# Designing a minibinder for an alphaproteobacterial helix-turn-helix protein

A strand phenylalanine marks this site on the target, a helix-turn-helix protein from Alphaproteobacteria. Its backbone pairs with a strand of the 86-residue minibinder, and it also meets a binder helix. All complexes here are modelled, and all outcomes are predicted rather than measured.

Target sequence: MNPGQPENPPLLTVEQIRMAKAALGWSNPTLAEKTGLHRNTLNRAENGEAKRSTLELLRRVFEEAGIEFIPENGGGAGIRFRNRADGTRDEH

Starting binder: PPSGELIPVKLPEGFFSMEVQGNELTVAYRDKRGLEKASEKTLREVFDFVLDLFKKTSNSLIKIGARLVLEILDFYIAKAKARAAQ

Each design is compared with the baseline, the best binder so far. Swaps always refer to the binder.

## Y29I

What happens when isoleucine replaces this strand 2 tyrosine?

Prediction: The design far outperforms the start in silico and becomes the baseline. Isoleucine keeps the backbone hydrogen bond to target A77 and the contact with E15, but leaves M19. Binder V27, I72 and F75 gain contacts with target M19, E15 and V14 respectively, suggesting that removing the ring lets neighbours settle closer.

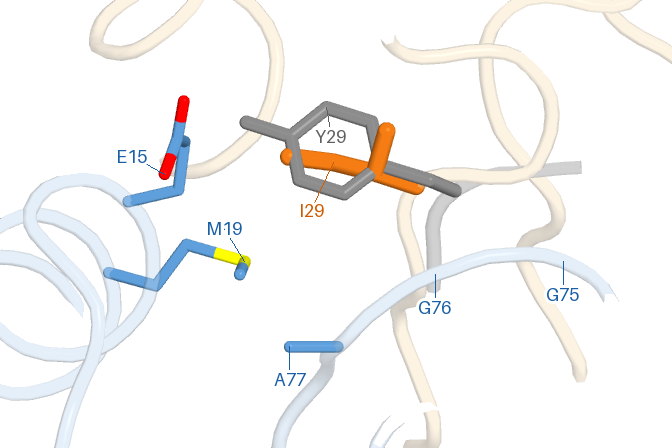
Y29I, with the old side chain gray, the new one orange, and target E15, M19 and A77 blue. Here and below, any dashes link polar atoms that lie close in one sampled model; only those that persist from model to model count as bonds in the text.

## I64W

How does tryptophan fare here on helix 3?

Prediction: The design is less likely to bind, by the model. Isoleucine touches target A23 and F81, whereas tryptophan reaches only A23, perhaps because it is too bulky to fit between them.

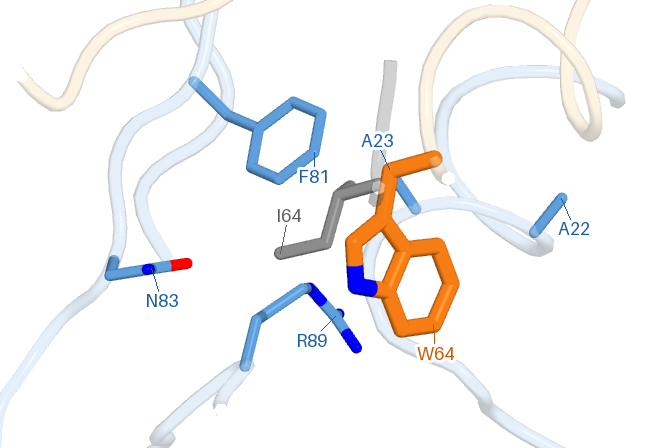
I64W beside target A23 and F81.

## L25W

What does tryptophan do on strand 2?

Prediction: The swap is predicted to be severely damaging. It keeps leucine's backbone bond to target F81 and adds packing against A23, I79 and F81. However, binder I64 loses target F81, so the large ring may be crowding out helix 3.

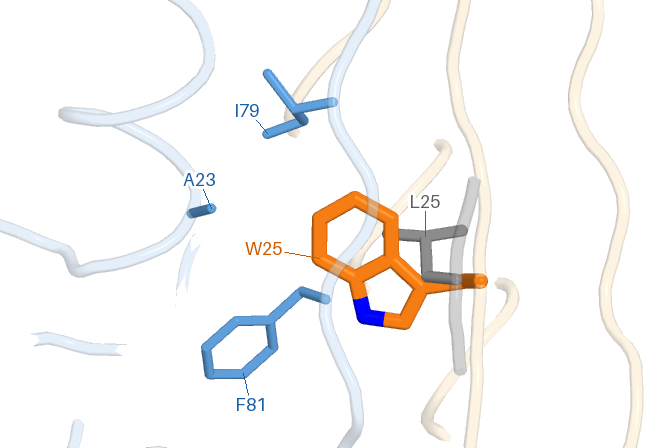
L25W among target A23, I79 and F81.

## T26D

How does aspartate compare with this strand 2 threonine?

Prediction: It underperforms in silico. A hydrogen bond to target R80 becomes a salt bridge, with added packing against I70 and R80, while binder F75 loses target V14. Partly burying the charge may cost more than the bridge returns.

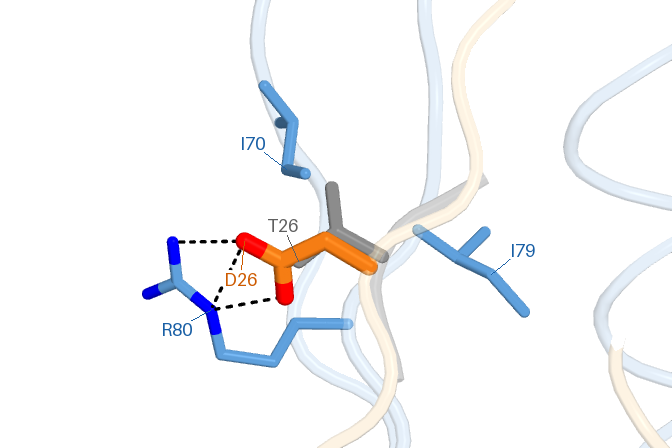
T26D with target I70 and R80.

## N23R

What if this loop asparagine becomes arginine?

Prediction: The swap is predicted to be tolerated, leaving the baseline unchanged. The backbone bond to target N83, which needs no particular side chain, persists. Arginine trades contact with target R82 for packing and a hydrogen bond at A85.

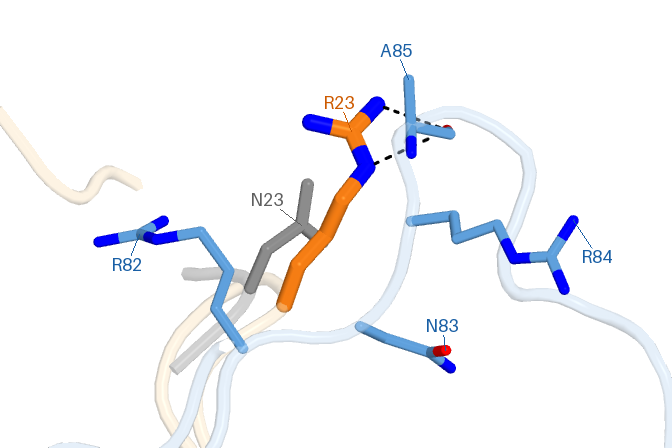
N23R near target R82, N83 and A85.

## L68V

What follows from shortening this helix 3 leucine?

Prediction: The design is more likely to bind, by the model, and becomes the baseline. Valine keeps target M19, A22 and A23 but drops I79, and binder V27 leaves target M19. Binder E71 gains contact with target A22 and a salt bridge to R18, so the smaller side chain may seat the helix better.

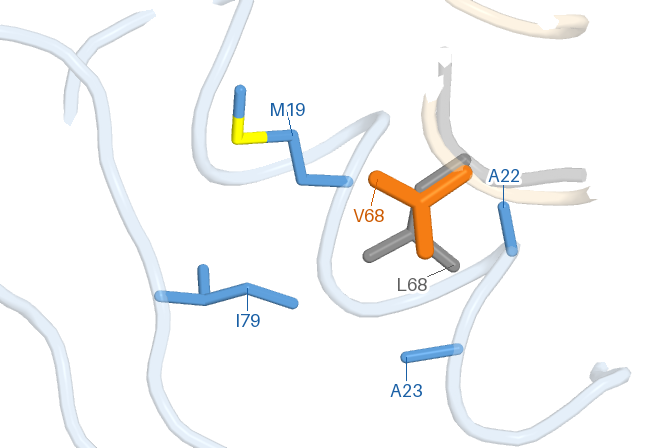
L68V facing target M19, A22, A23 and I79.

## I72Y

How does tyrosine do one helical turn further along?

Prediction: It underperforms by a wide margin in silico. Isoleucine spans target E15 and M19, but tyrosine holds only E15. Binder E71 and Y76 also lose their polar links to target R18 and E15, suggesting that the ring disturbs this helix face.

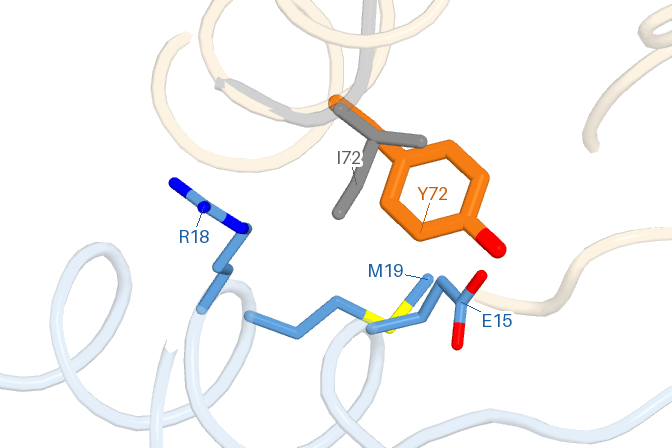
I72Y with target E15, R18 and M19.

## L25F

What about phenylalanine in place of this strand 2 leucine?

Prediction: The design is about as likely to bind, by the model, and the baseline stays. Phenylalanine keeps the backbone bond to target F81 and adds contact with it. A single ring apparently fits where tryptophan's double ring does not.

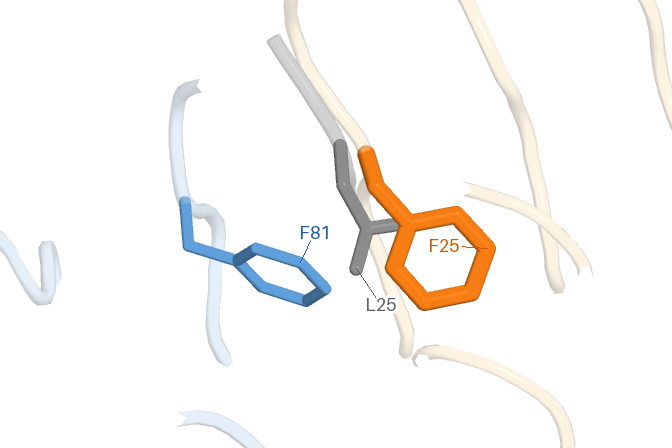
L25F beside target F81.

## K32N

What happens when this helix 1 lysine becomes neutral asparagine?

Prediction: The design roughly matches the baseline in silico and is not kept. The salt bridge to target E15 dwindles to a glancing contact, so that charge pair probably contributes little.

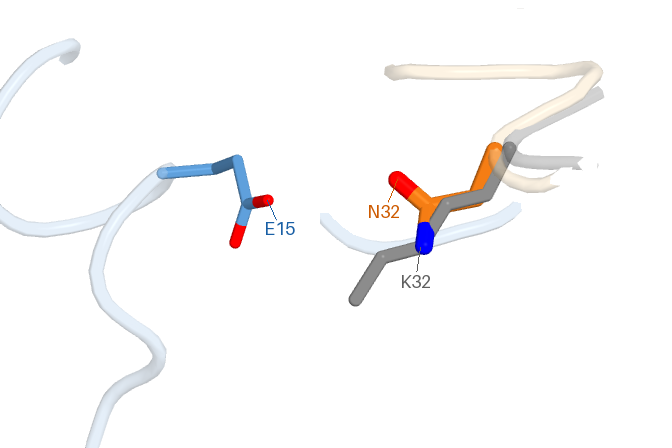
K32N near target E15.

## V27I+F75L

How do a larger strand residue and a smaller helix residue combine?

Prediction: The pair is predicted to be tolerated, without replacing the baseline. Position 27 keeps its backbone bond to target I79, while position 75 retains target R18 but loses V14. Binder I29 adds a backbone bond to target G76. Neither swap's effect can be separated.

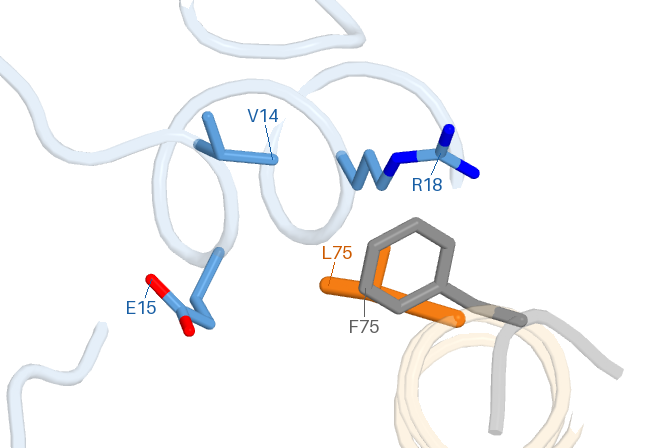
F75L with target V14, E15 and R18.

## I64A

What if this helix 3 isoleucine shrinks to alanine?

Prediction: Binding is about equally likely, by the model, so isoleucine stays. Alanine loses target A23 but keeps F81, and binder V27 gains packing against target I79. This position seems to accept shrinkage more readily than growth.

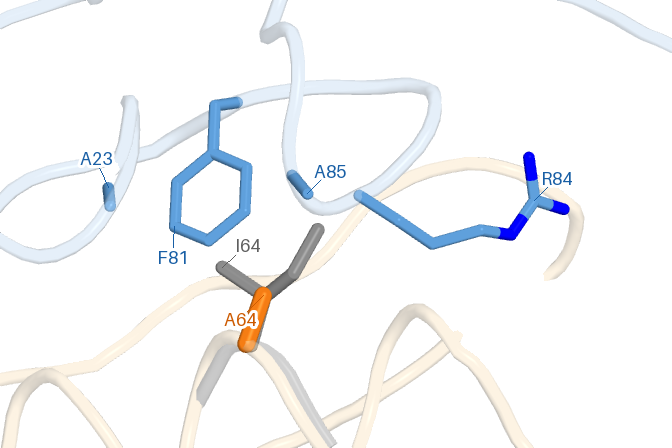
I64A beside target A23 and F81.

## E71P

What does proline do within helix 3?

Prediction: It comes out about level in silico and is not kept. Glutamate's salt bridge to target R18 disappears and contact with A22 fades. Binder V68 and I72 gain target I79 and R18 respectively, which may compensate, although proline usually strains helices.

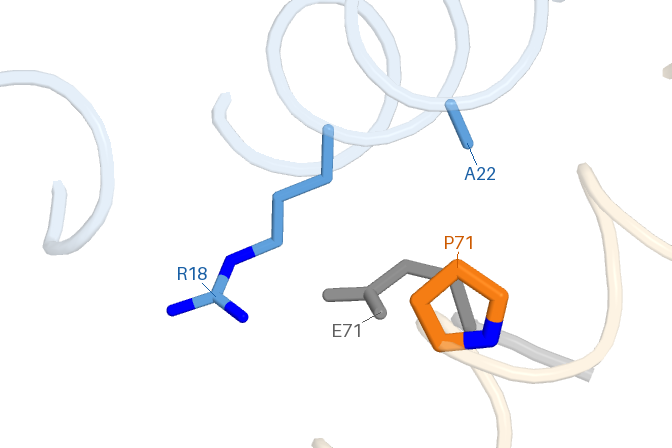
E71P near target R18 and A22.

## L25S+A28R

How do serine and arginine fare together on strand 2?

Prediction: The pair is predicted to be advantageous and joins the baseline. Serine keeps the backbone bond to target F81 and also lies against it. Where alanine only grazes the target, arginine stretches across its I70, G75 and G76. Binder R30 and S60 gain hydrogen bonds to target G75 and N83, and binder L61 reaches target R82. Broader coverage may explain the gain, but neither swap is tested alone.

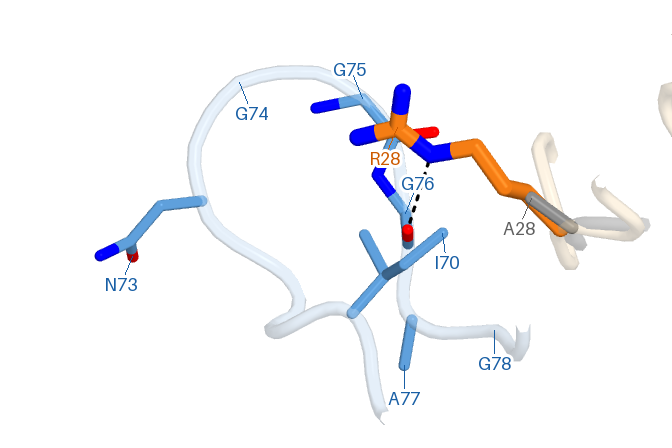
A28R alongside target I70, G75 and G76.

## R30K

How does lysine compare with this loop arginine?

Prediction: The swap is predicted to be tolerated, and arginine stays. Lysine keeps the charge but loses the hydrogen bond to target G75's backbone and most contact there, suggesting that this link is dispensable.

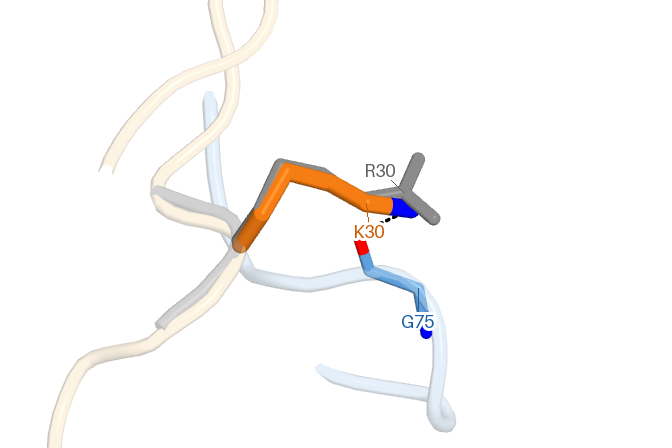
R30K beside target G75.

## L61Y+I64R

What happens when both helix 3 positions become larger and more polar?

Prediction: The design underperforms in silico. Tyrosine keeps target N83 but loses F81 and R82. Arginine retains isoleucine's contacts and adds hydrogen bonds to target A23 and N83, while binder S60 and R67 lose theirs. The new bonds may merely displace existing ones, and either swap could be responsible.

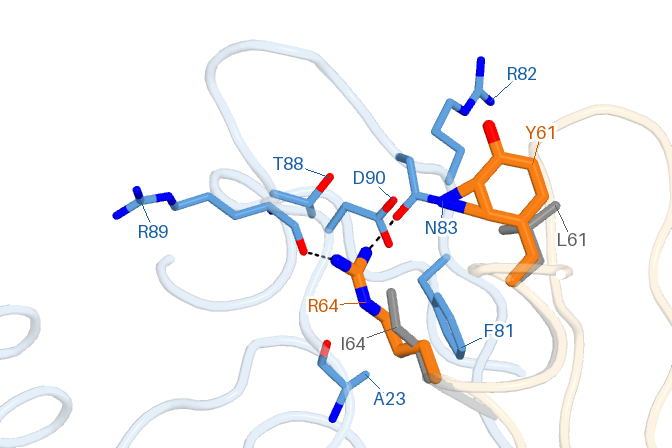
L61Y+I64R among target A23, F81, R82 and N83.

## F75W

What does a larger ring do late in helix 3?

Prediction: The design is about as likely to bind, by the model, and phenylalanine stays. Tryptophan adds target E15 to the existing V14 and R18 contacts, but extra coverage here appears to matter little.

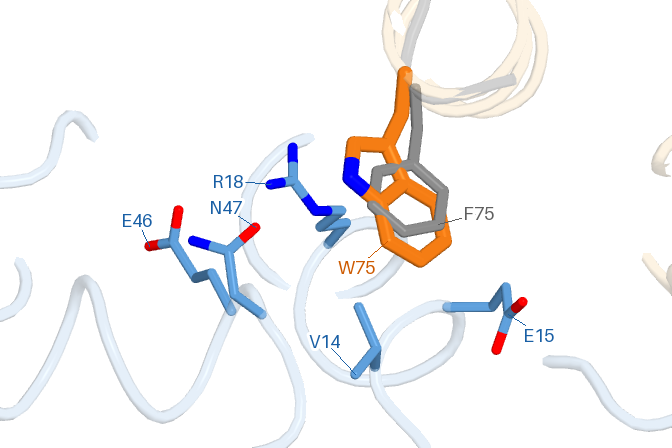
F75W with target V14, E15 and R18.

## R67E

What follows from reversing this helix 3 charge?

Prediction: The reversal is predicted to be tolerated but is not kept. Glutamate replaces a like-charge approach to target R89 with salt bridges to R84 and R89. Arginine's hydrogen bonds to target A22 and A23 vanish, as does binder N23's backbone pairing with target N83, possibly cancelling the benefit.

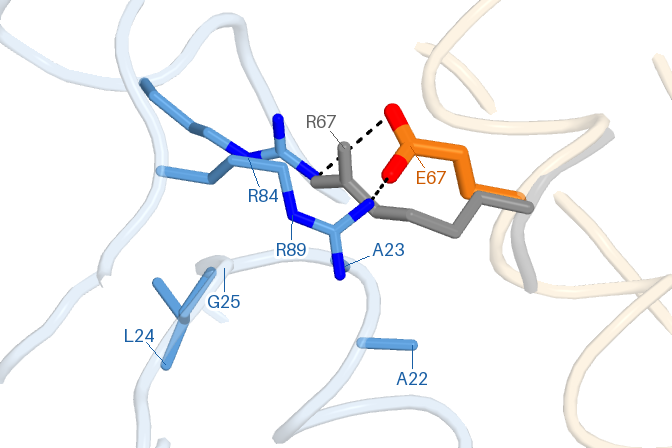
R67E near target A22, A23, R84 and R89.

## E24I

What if this strand 2 glutamate turns hydrophobic?

Prediction: The design roughly ties in silico, and glutamate stays. Isoleucine still rests against target R80 and R82 without the salt bridges, so packing may suffice here.

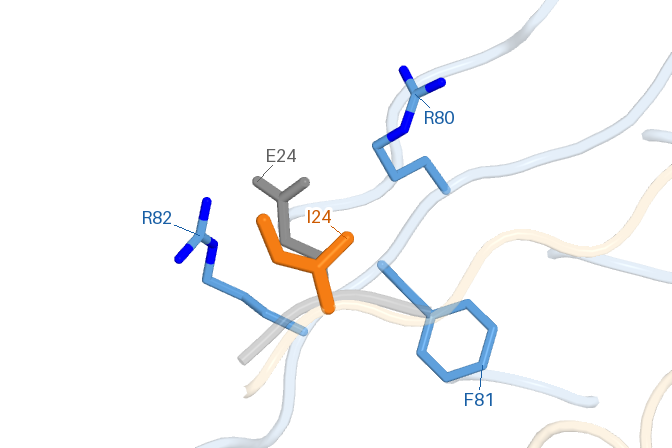
E24I beside target R80 and R82.

## Y76Q

How does glutamine compare with this helix 3 tyrosine?

Prediction: The swap is predicted to be tolerated, and the baseline stands. The hydrogen bond and most contact with target E15 go, binder E36 approaches that like charge, and binder R30 loses its bond to target G75. The contacts do not explain why this costs so little.

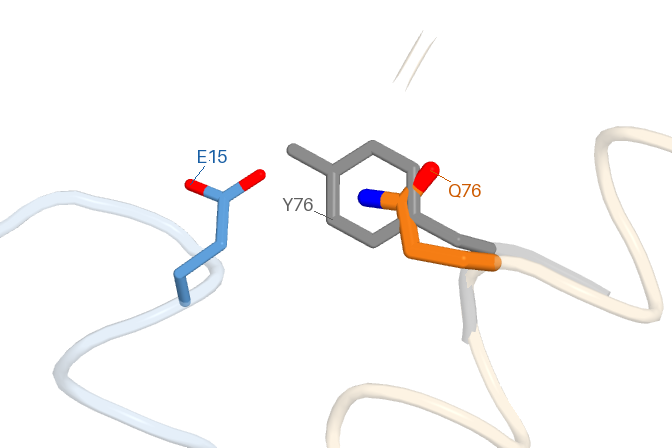
Y76Q near target E15.

## What does this target want from a binder?

The best design carries L25S+A28R+Y29I+L68V and far outperforms the start in silico, with a confidently predicted interface.

Final binder: PPSGELIPVKLPEGFFSMEVQGNESTVRIRDKRGLEKASEKTLREVFDFVLDLFKKTSNSLIKIGARVVLEILDFYIAKAKARAAQ

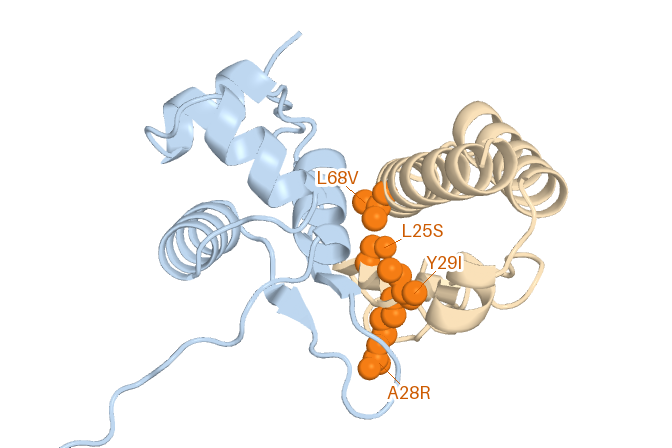
The final complex, with the target pale blue, the binder pale orange and the side chains that differ from the start as orange spheres.

The predictions favor a binder strand whose positions 25, 27 and 29 pair through their backbones with target F81, I79 and A77. Isoleucine is strongly preferred over tyrosine at 29, and serine at 25 with arginine at 28 is favored as a pair.

On helix 3, they favor compact hydrophobic side chains over target M19, A22, A23 and F81: isoleucine or alanine at 64, valine at 68 and isoleucine at 72. Polar contacts from binder positions 24, 30, 32, 67, 71 and 76 appear individually replaceable.

The swaps to avoid, by the model, are tryptophan at 25 or 64, tyrosine at 72, aspartate at 26 and L61Y+I64R. Room for neighbouring residues to keep their contacts seems to matter more than added bulk or another salt bridge.